Interviewer: Which surface of the target, a bacterial peptidyl-prolyl cis-trans isomerase, does this nanobody cover?

The target sequence is: MTYTTTASGLQYEDTNSGEGAEARAGQSVRVHYTGWLHQDGQQGAKFDSSRDRGDPFEFPLGAGMVIKGWDEGVQGMKVGGRRTLIIPAALGYGARGAGGVIPPNATLQFDVELLGVGG

The starting nanobody is: QVQLQESGGGLVQPGGSLRLSCAASGFNIEDYSLYWVRQAPEKGLEWVSVIRKEDGTKYYADSVKGRFTVSRDNAKNTLYLQMNSLKPEDAAQYYCAKIERLLFGLEPDVRGQGTQVTVSS

Predicted complex (target, then binder):
Amino acid sequence: MTYTTTASGLQYEDTNSGEGAEARAGQSVRVHYTGWLHQDGQQGAKFDSSRDRGDPFEFPLGAGMVIKGWDEGVQGMKVGGRRTLIIPAALGYGARGAGGVIPPNATLQFDVELLGVGG
Amino acid sequence: QVQLQESGGGLVQPGGSLRLSCAASGFNIEDYSLYWVRQAPEKGLEWVSVIRKEDGTKYYADSVKGRFTVSRDNAKNTLYLQMNSLKPEDAAQYYCAKIERLLFGLEPDVRGQGTQVTVSS
């Protein structure tokens, strides 16, 4: 498994490149995702999935509504594509964590499928 | 303490208009990106609109783009949502919210009790 590491420290790998429209900042995007803790270089406990709710997640890309690793990591995906994101704590929930589910300083792993970009 | 209070909902016919208000107390709305979200009975929270604190840029969900306008009045510490050309699918409980780094659906740090919008044919 070979991740690309960006200057921010975000790591990603496209597991499927997709062939549709490209996601860009300023657009509404629709995704399915699953998130896990990433511990010792491996996928840890699952903490969330839009697939468990049966509805795609829509958000404004680049708007700061989601963690920084998502605002960076979803940009450039194409509709139909799937991407694994490994998000260091600085691009996630930092030292604070979240709601007793995300511990302090956690690295996160996501599988993201881009289902659509808005008009 | 920190509170948000939504108002302005009601019953409207398709094609009608409503203006929602969100009065904030305990913080200055100009210091935060603020969101409108909504919840229909068969769905979780869905984001509707945001004003970014950094530059005032406004974003809208595709389903409302061109029909809804978000705005704020910093002197009144109030966020607004002008909703035009309302459709039955817009019927929901509407909330204003302060949201940061959302991952577990749209569970905001702070939201009000919401205001109901009903669109009947």

Designer: It covers the target's F57 to P60 strand and the following loop around M65, while CDR3 reaches across to target F47, D48 and Y93. Numbering runs sequentially along each chain, without an antibody scheme. All structures here are predicted, and every verdict on binding is computed from them rather than measured.

Interviewer: Does S33N, in CDR1, raise binding?

Designer: It doesn't; predicted binding is flat. The serine has no stable contact, and the longer asparagine only grazes target G64, apparently too little to matter. The starting design stays.

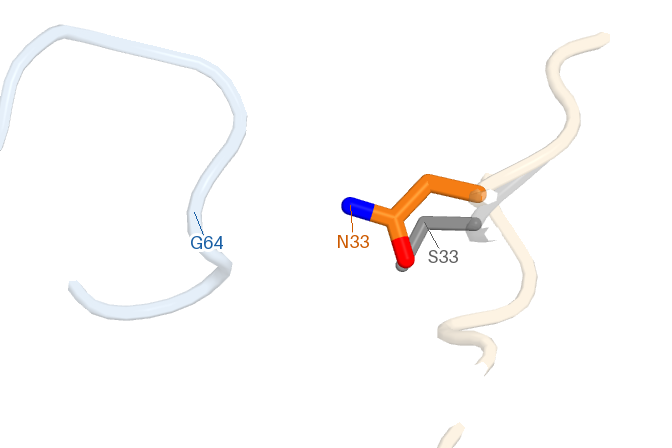
S33N beside target G64, with the old side chain gray, the new one orange and target residues blue. Dashes in these pictures mark polar contacts in a single prediction; only those that persist from model to model count as bonds in the text.

Interviewer: What is the net effect of E100L/R101V/L106W in CDR3?

Designer: A predicted loss, so none is kept. Beforehand, binder R101 rests on target I67 and hydrogen-bonds through its backbone to target Y93, while binder L106 covers target F57 and M65. Binder E100 has no stable partner. The variant cannot be placed reliably, which leaves the cause open.

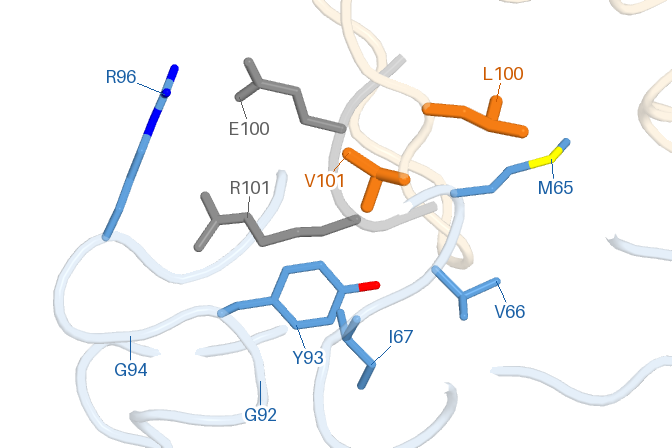
R101V and E100L, with target residues including I67, Y93 and R96.

Interviewer: Up, down or flat for R52H in CDR2?

Designer: Down, in the prediction. Arginine lies against target A63, and with histidine no dependable binding arrangement emerges. The shorter ring may lack the reach this loop requires, so arginine stays.

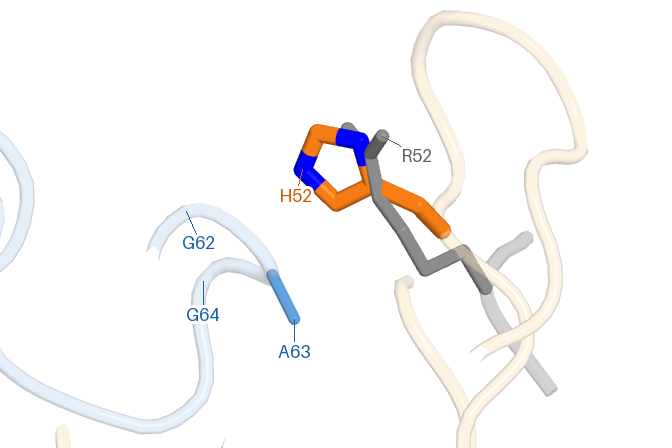
R52H near target G62, A63 and G64.

Interviewer: Does binding rise after Y35L/R101L/L106Y?

Designer: Yes, it is predicted to rise, and this becomes the best design so far. Binder Y106 keeps leucine's contacts with target F57 and M65 and adds a hydrogen bond to the target's E58 backbone. Tyrosine can both cover a nonpolar patch and offer a hydroxyl to a strand's backbone, which may explain the gain, though the replacements are not separated.

Meanwhile, binder L35 loses tyrosine's hydrogen bond to target M65, and binder L101 makes no lasting contact. Binder I99 now meets M65, but binder L102 gives up its backbone bond there and its contact with target F57.

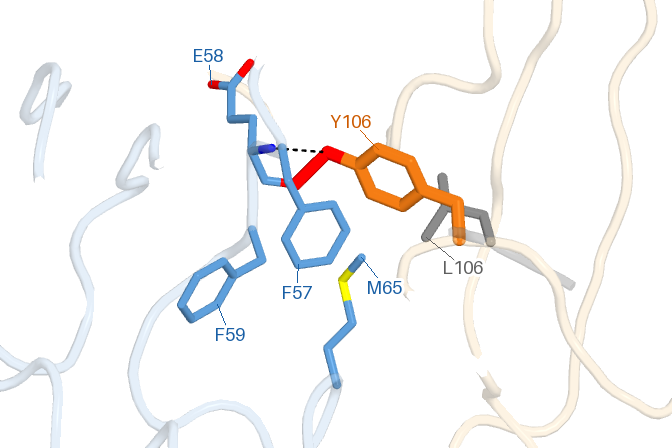
L106Y with target F57, E58, F59 and M65.

Interviewer: On that new background, does R52G/L102I/F104M improve binding?

Designer: It doesn't; it lowers predicted binding and is dropped. Glycine loses the contact with target A63, and binder I102 trades packing on target M65 for a backbone hydrogen bond to target Y93. Phenylalanine spans target F47, D48 and V101, whereas methionine keeps only D48. Thinner packing at all three sites is a plausible cause.

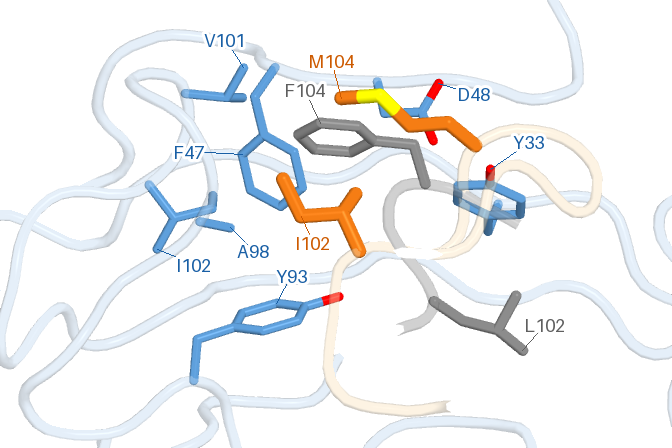
F104M and L102I, with target residues including F47, D48, Y93 and V101.

Interviewer: What is the net result of I29L/S33N/L102K?

Designer: No net effect is predicted, so these are not carried forward. Binder position 29 stays out of contact, and binder N33 hydrogen-bonds to the target's G64 backbone. Lysine abandons leucine's contact with target M65 and only brushes target Y93. Binder L101 gains target V66, and the binder's L103 backbone bonds to target Y33 and Y93, so gains and losses may cancel.

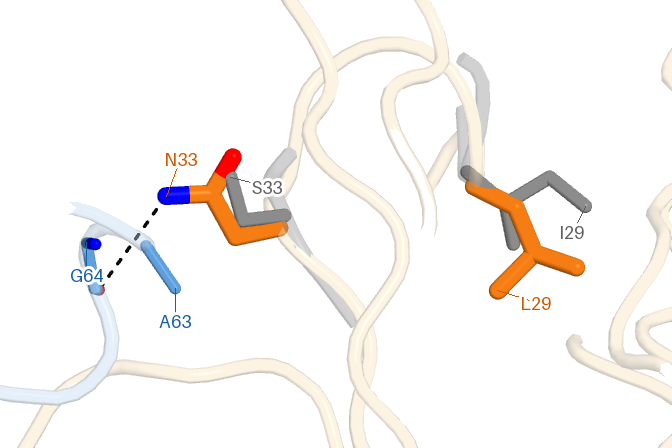
S33N and I29L, with target A63 and G64.

Interviewer: Which way does Y59D/F104N/Y106M move binding?

Designer: Far down, by prediction, and it is discarded. Three binder rings disappear: Y59 from target P60 and A63, F104 from the target's F47 patch, and Y106 from target F57 and M65. Losing so much packing surface is a likely cause, but there is no trustworthy pose to inspect.

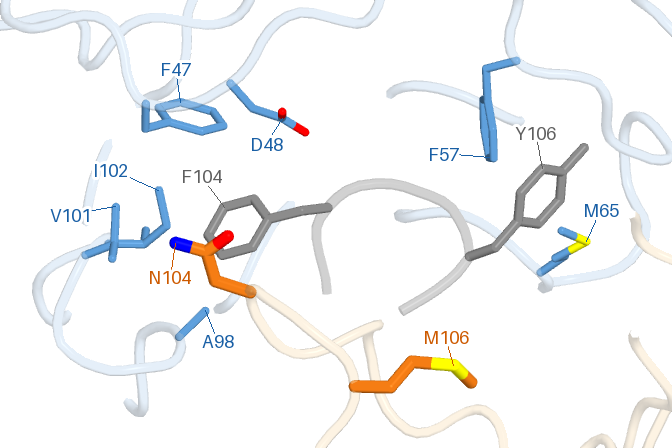
F104N and Y106M laid onto the earlier design's pose, with target residues including F47, D48, F57 and M65.

Interviewer: Is binding stronger after E30S/S33N/L101I?

Designer: Yes, modelled binding rises, making this the best design so far. Binder position 30 has no stable contact either way. Binder N33 bonds to the target's G64 backbone, and binder I101 reaches target M65 where leucine had no regular partner. The binder's F104 backbone also gains a bond to target D48. Since S33N appears in two flat rounds, it is probably insufficient alone.

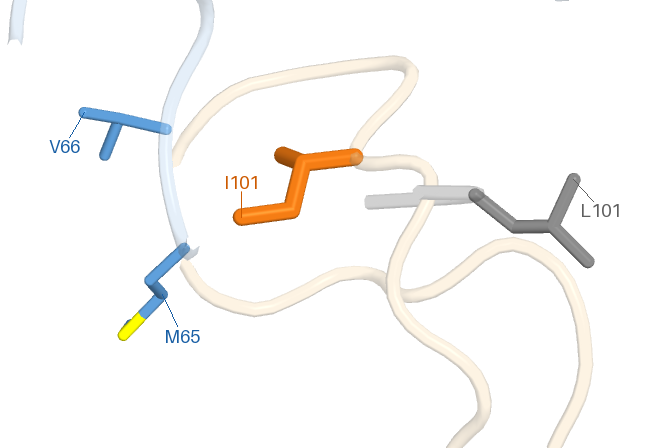
L101I beside target M65 and V66.

Interviewer: Does I99Y, in CDR3, raise binding further?

Designer: It doesn't; predicted binding falls, and isoleucine stays. Both side chains sit against target M65, so the contacts don't explain the loss.

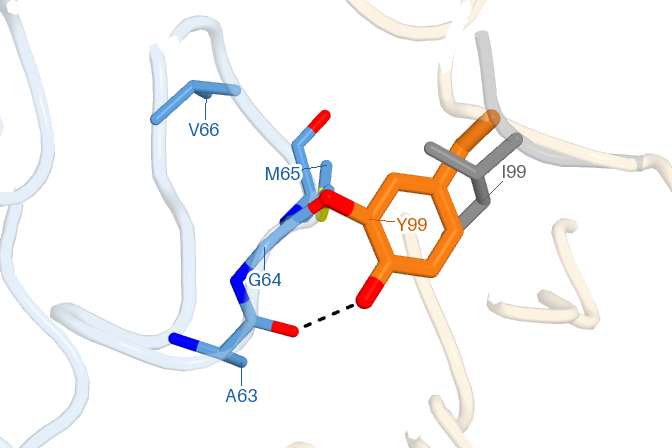
I99Y with target A63, G64, M65 and V66.

Interviewer: What does N33E/F104S/Y106I do overall?

Designer: It gives a computed net loss and is set aside. Glutamate touches target G64 without asparagine's hydrogen bond. Binder S104 leaves target D48 for target R53 and F57, while binder I106 moves to D48, surrendering tyrosine's hold on target F57, E58 and M65. Binder W47 also loses target E58. The smaller side chains seem to seat CDR3 differently.

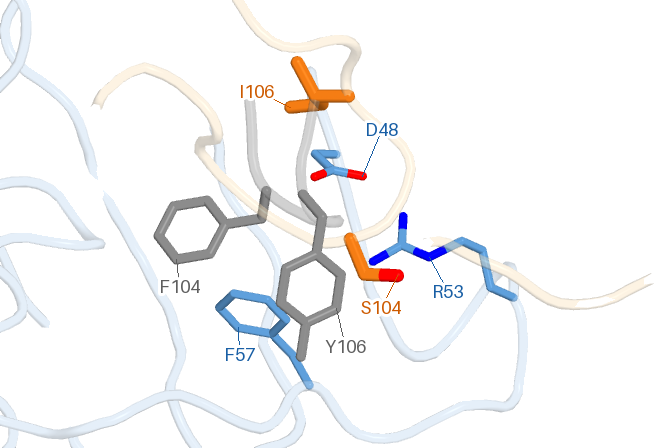
F104S and Y106I, with the old binder laid onto the new pose, near target D48, R53 and F57.

Interviewer: Is I101A up, down or flat?

Designer: Flat, as modelled. Isoleucine contacts target M65, while alanine contacts target Y93 instead. One contact may substitute for the other, suggesting that bulk is dispensable here. Isoleucine is retained.

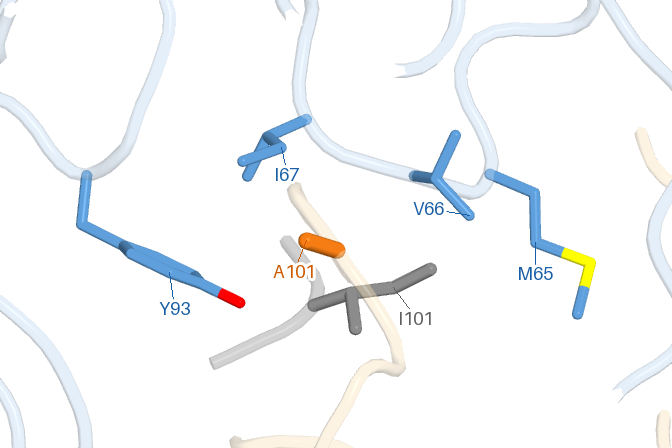
I101A with target M65, V66, I67 and Y93.

Interviewer: Does binding increase with N33F/I99M/E100Q?

Designer: No, it is predicted to fall sharply, and none is kept. Phenylalanine cannot form asparagine's side-chain hydrogen bond to target G64, methionine replaces a branched residue against target M65, and glutamine removes a charge with no stable target partner. Without a reliable pose, the blame cannot be assigned.

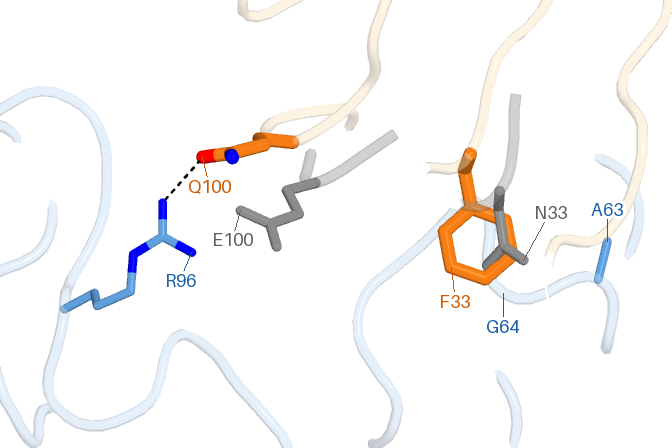
N33F and E100Q, with target A63, G64 and R96.

Interviewer: Does Y59W, in CDR2, strengthen binding?

Designer: It doesn't; it weakens predicted binding, so tyrosine stays. Tryptophan keeps target G26, P60 and A63 and adds target G62. Binder L102 and Y106 also gain packing on target V66 and E58, respectively. The contacts don't account for the decline: touching more of the target is no guarantee of improvement.

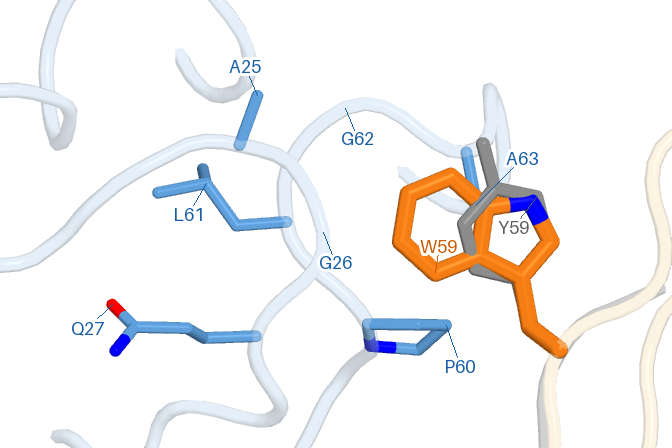
Y59W with target residues including G26, P60, G62 and A63.

Interviewer: What is the net effect of L35Y?

Designer: A large predicted gain, giving a new best design so far. This restores the starting tyrosine, yet like leucine it only grazes target M65. The differences lie nearby: binder N33 and R52 now press against M65 as binder W47 leaves it, and R52 exchanges packing on target A63 for a hydrogen bond to its backbone. The ring may help position its neighbours, and the earlier gain may have come despite Y35L.

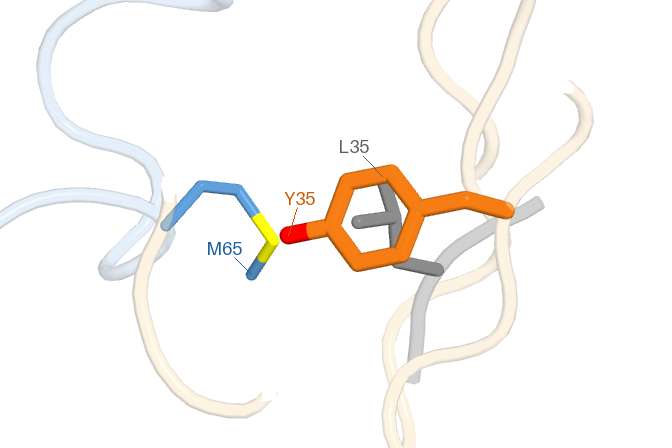
L35Y beside target M65.

Interviewer: Up, down or flat with I29L/E54D/P108F?

Designer: Steeply down in the prediction, so all are dropped. None of the original residues steadily touches the target, and the variant has no convincing pose, so contacts offer no explanation. Loop shape might be disturbed, for instance by losing proline's backbone constraint.

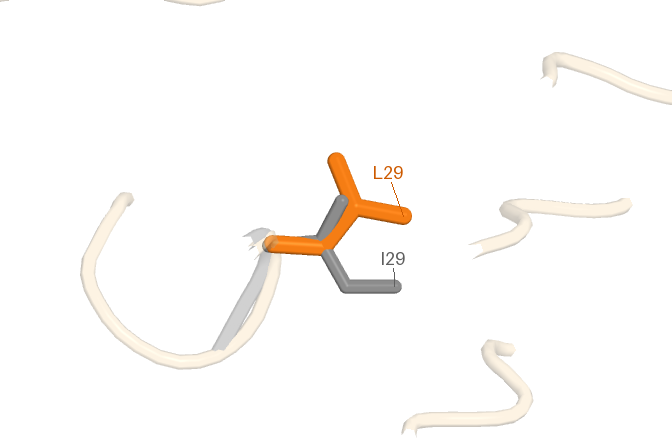
I29L laid onto the earlier design's pose, with no target residue close enough to draw.

Interviewer: Does binding rise after L102G?

Designer: No, computed binding falls a long way, and leucine stays. By now binder L102 nestles against target F57, M65 and V66, with a backbone-to-backbone bond to M65. Glycine merely skims target Y93, the pose shifts, and binder N33, V50 and R52 all lose M65. Leucine appears to anchor this arrangement. The earlier flat round containing L102K starts from a leucine with less to lose, and brings compensating contacts.

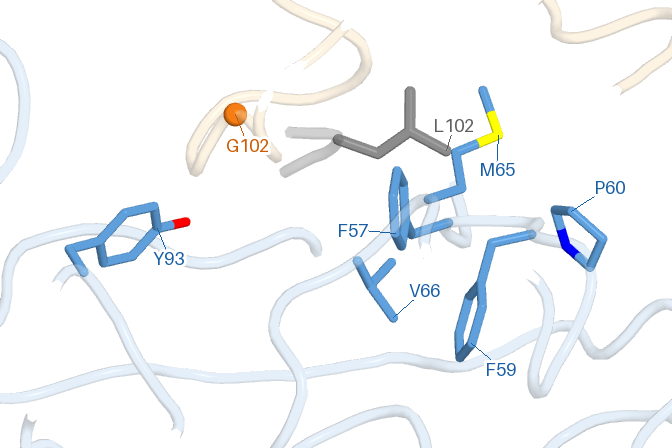
L102G with target residues including F57, M65, V66 and Y93.

Interviewer: Does F104G improve binding?

Designer: It doesn't; predicted binding is much lower, and phenylalanine stays. Glycine keeps the backbone bond to target Y33 but loses the one to target D48, along with packing on target F47 and D48. Binder L103 also leaves target F57. The ring probably both covers this patch and steadies the loop.

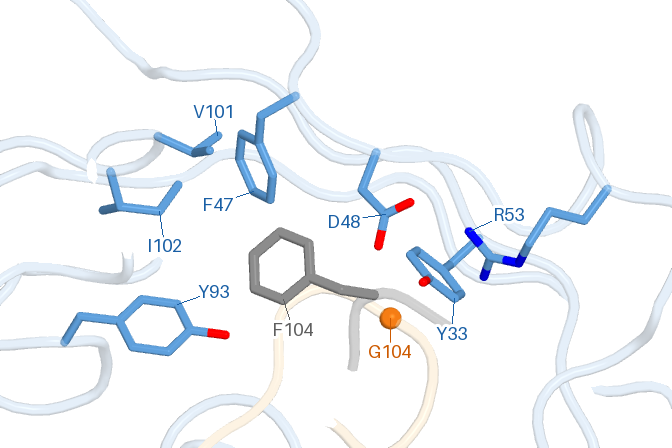
F104G with target residues including Y33, F47 and D48.

Interviewer: And the net effect of Y59Q/L102Y/F104N?

Designer: A large predicted loss, so it is rejected. Glutamine swaps packing on target P60 and A63 for hydrogen bonds to the target's G26 and Q27 backbones. Binder Y102 keeps target F57 and M65 but loses target V66 and the backbone bond, while binder N104 hardly reaches the target. Binder N33 and Y35 take over from R52 in bonding to target A63. The new polar contacts apparently cannot repay the lost packing.

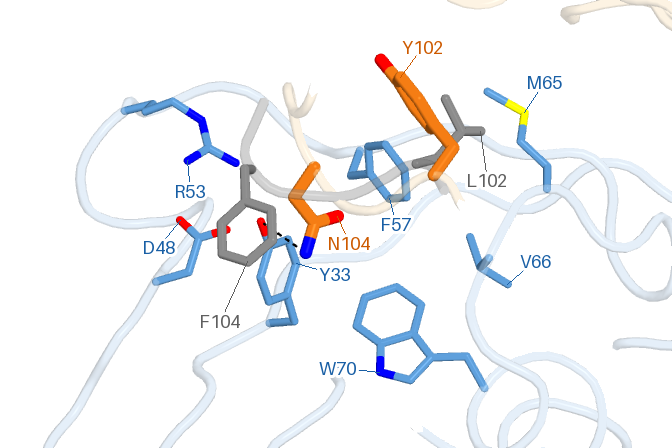
F104N and L102Y, with target residues including Y33, D48, F57, M65 and V66.

Interviewer: Which design comes out best overall?

Designer: The one from the L35Y round, with a confidently modelled interface and far better predicted binding than the start. Its net replacements are E30S/S33N/R101I/L106Y.

Its sequence is: QVQLQESGGGLVQPGGSLRLSCAASGFNISDYNLYWVRQAPEKGLEWVSVIRKEDGTKYYADSVKGRFTVSRDNAKNTLYLQMNSLKPEDAAQYYCAKIEILLFGYEPDVRGQGTQVTVSS

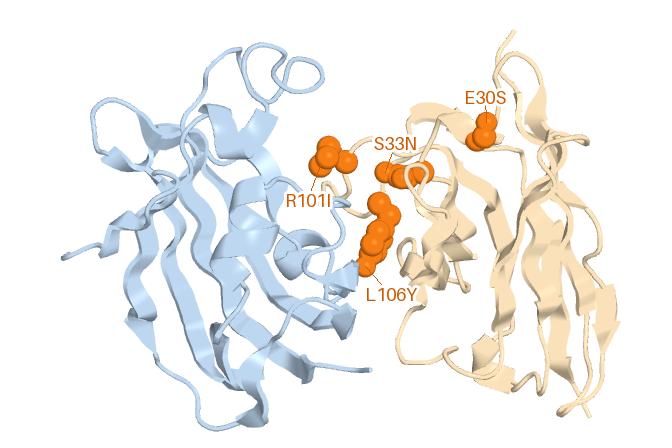
The whole final complex, with the target pale blue, the binder pale orange and side chains that differ from the start as orange spheres.

Interviewer: So what does this target want from a binder?

Designer: The predictions favor a hydrophobic CDR3 secured by backbone hydrogen bonds. Single replacements most clearly support leucine at binder 102, against target F57, M65 and V66, and phenylalanine at binder 104, against target F47 and D48. Binder L103 covers target Y33, F57 and W70, binder Y106 adds a ring and hydroxyl at target F57 and E58, and binder E100 forms a salt bridge with target R96, though none of these three is tested alone. Binder position 101 tolerates alanine.

Around the target's A63 to M65 loop, they favor the binder's long R52, tyrosine over leucine at 35, and isoleucine over tyrosine at 99. At target P60, binder Y59 does better than tryptophan. The binder's framework contributes too, with W47 along that strand and D62 and K65 at the target's C-terminus.

They argue against stripping the CDR3 anchors to glycine, trading interface rings for small polar groups, or assuming that a larger side chain is better. Even a residue with little or no target contact may not be free to change.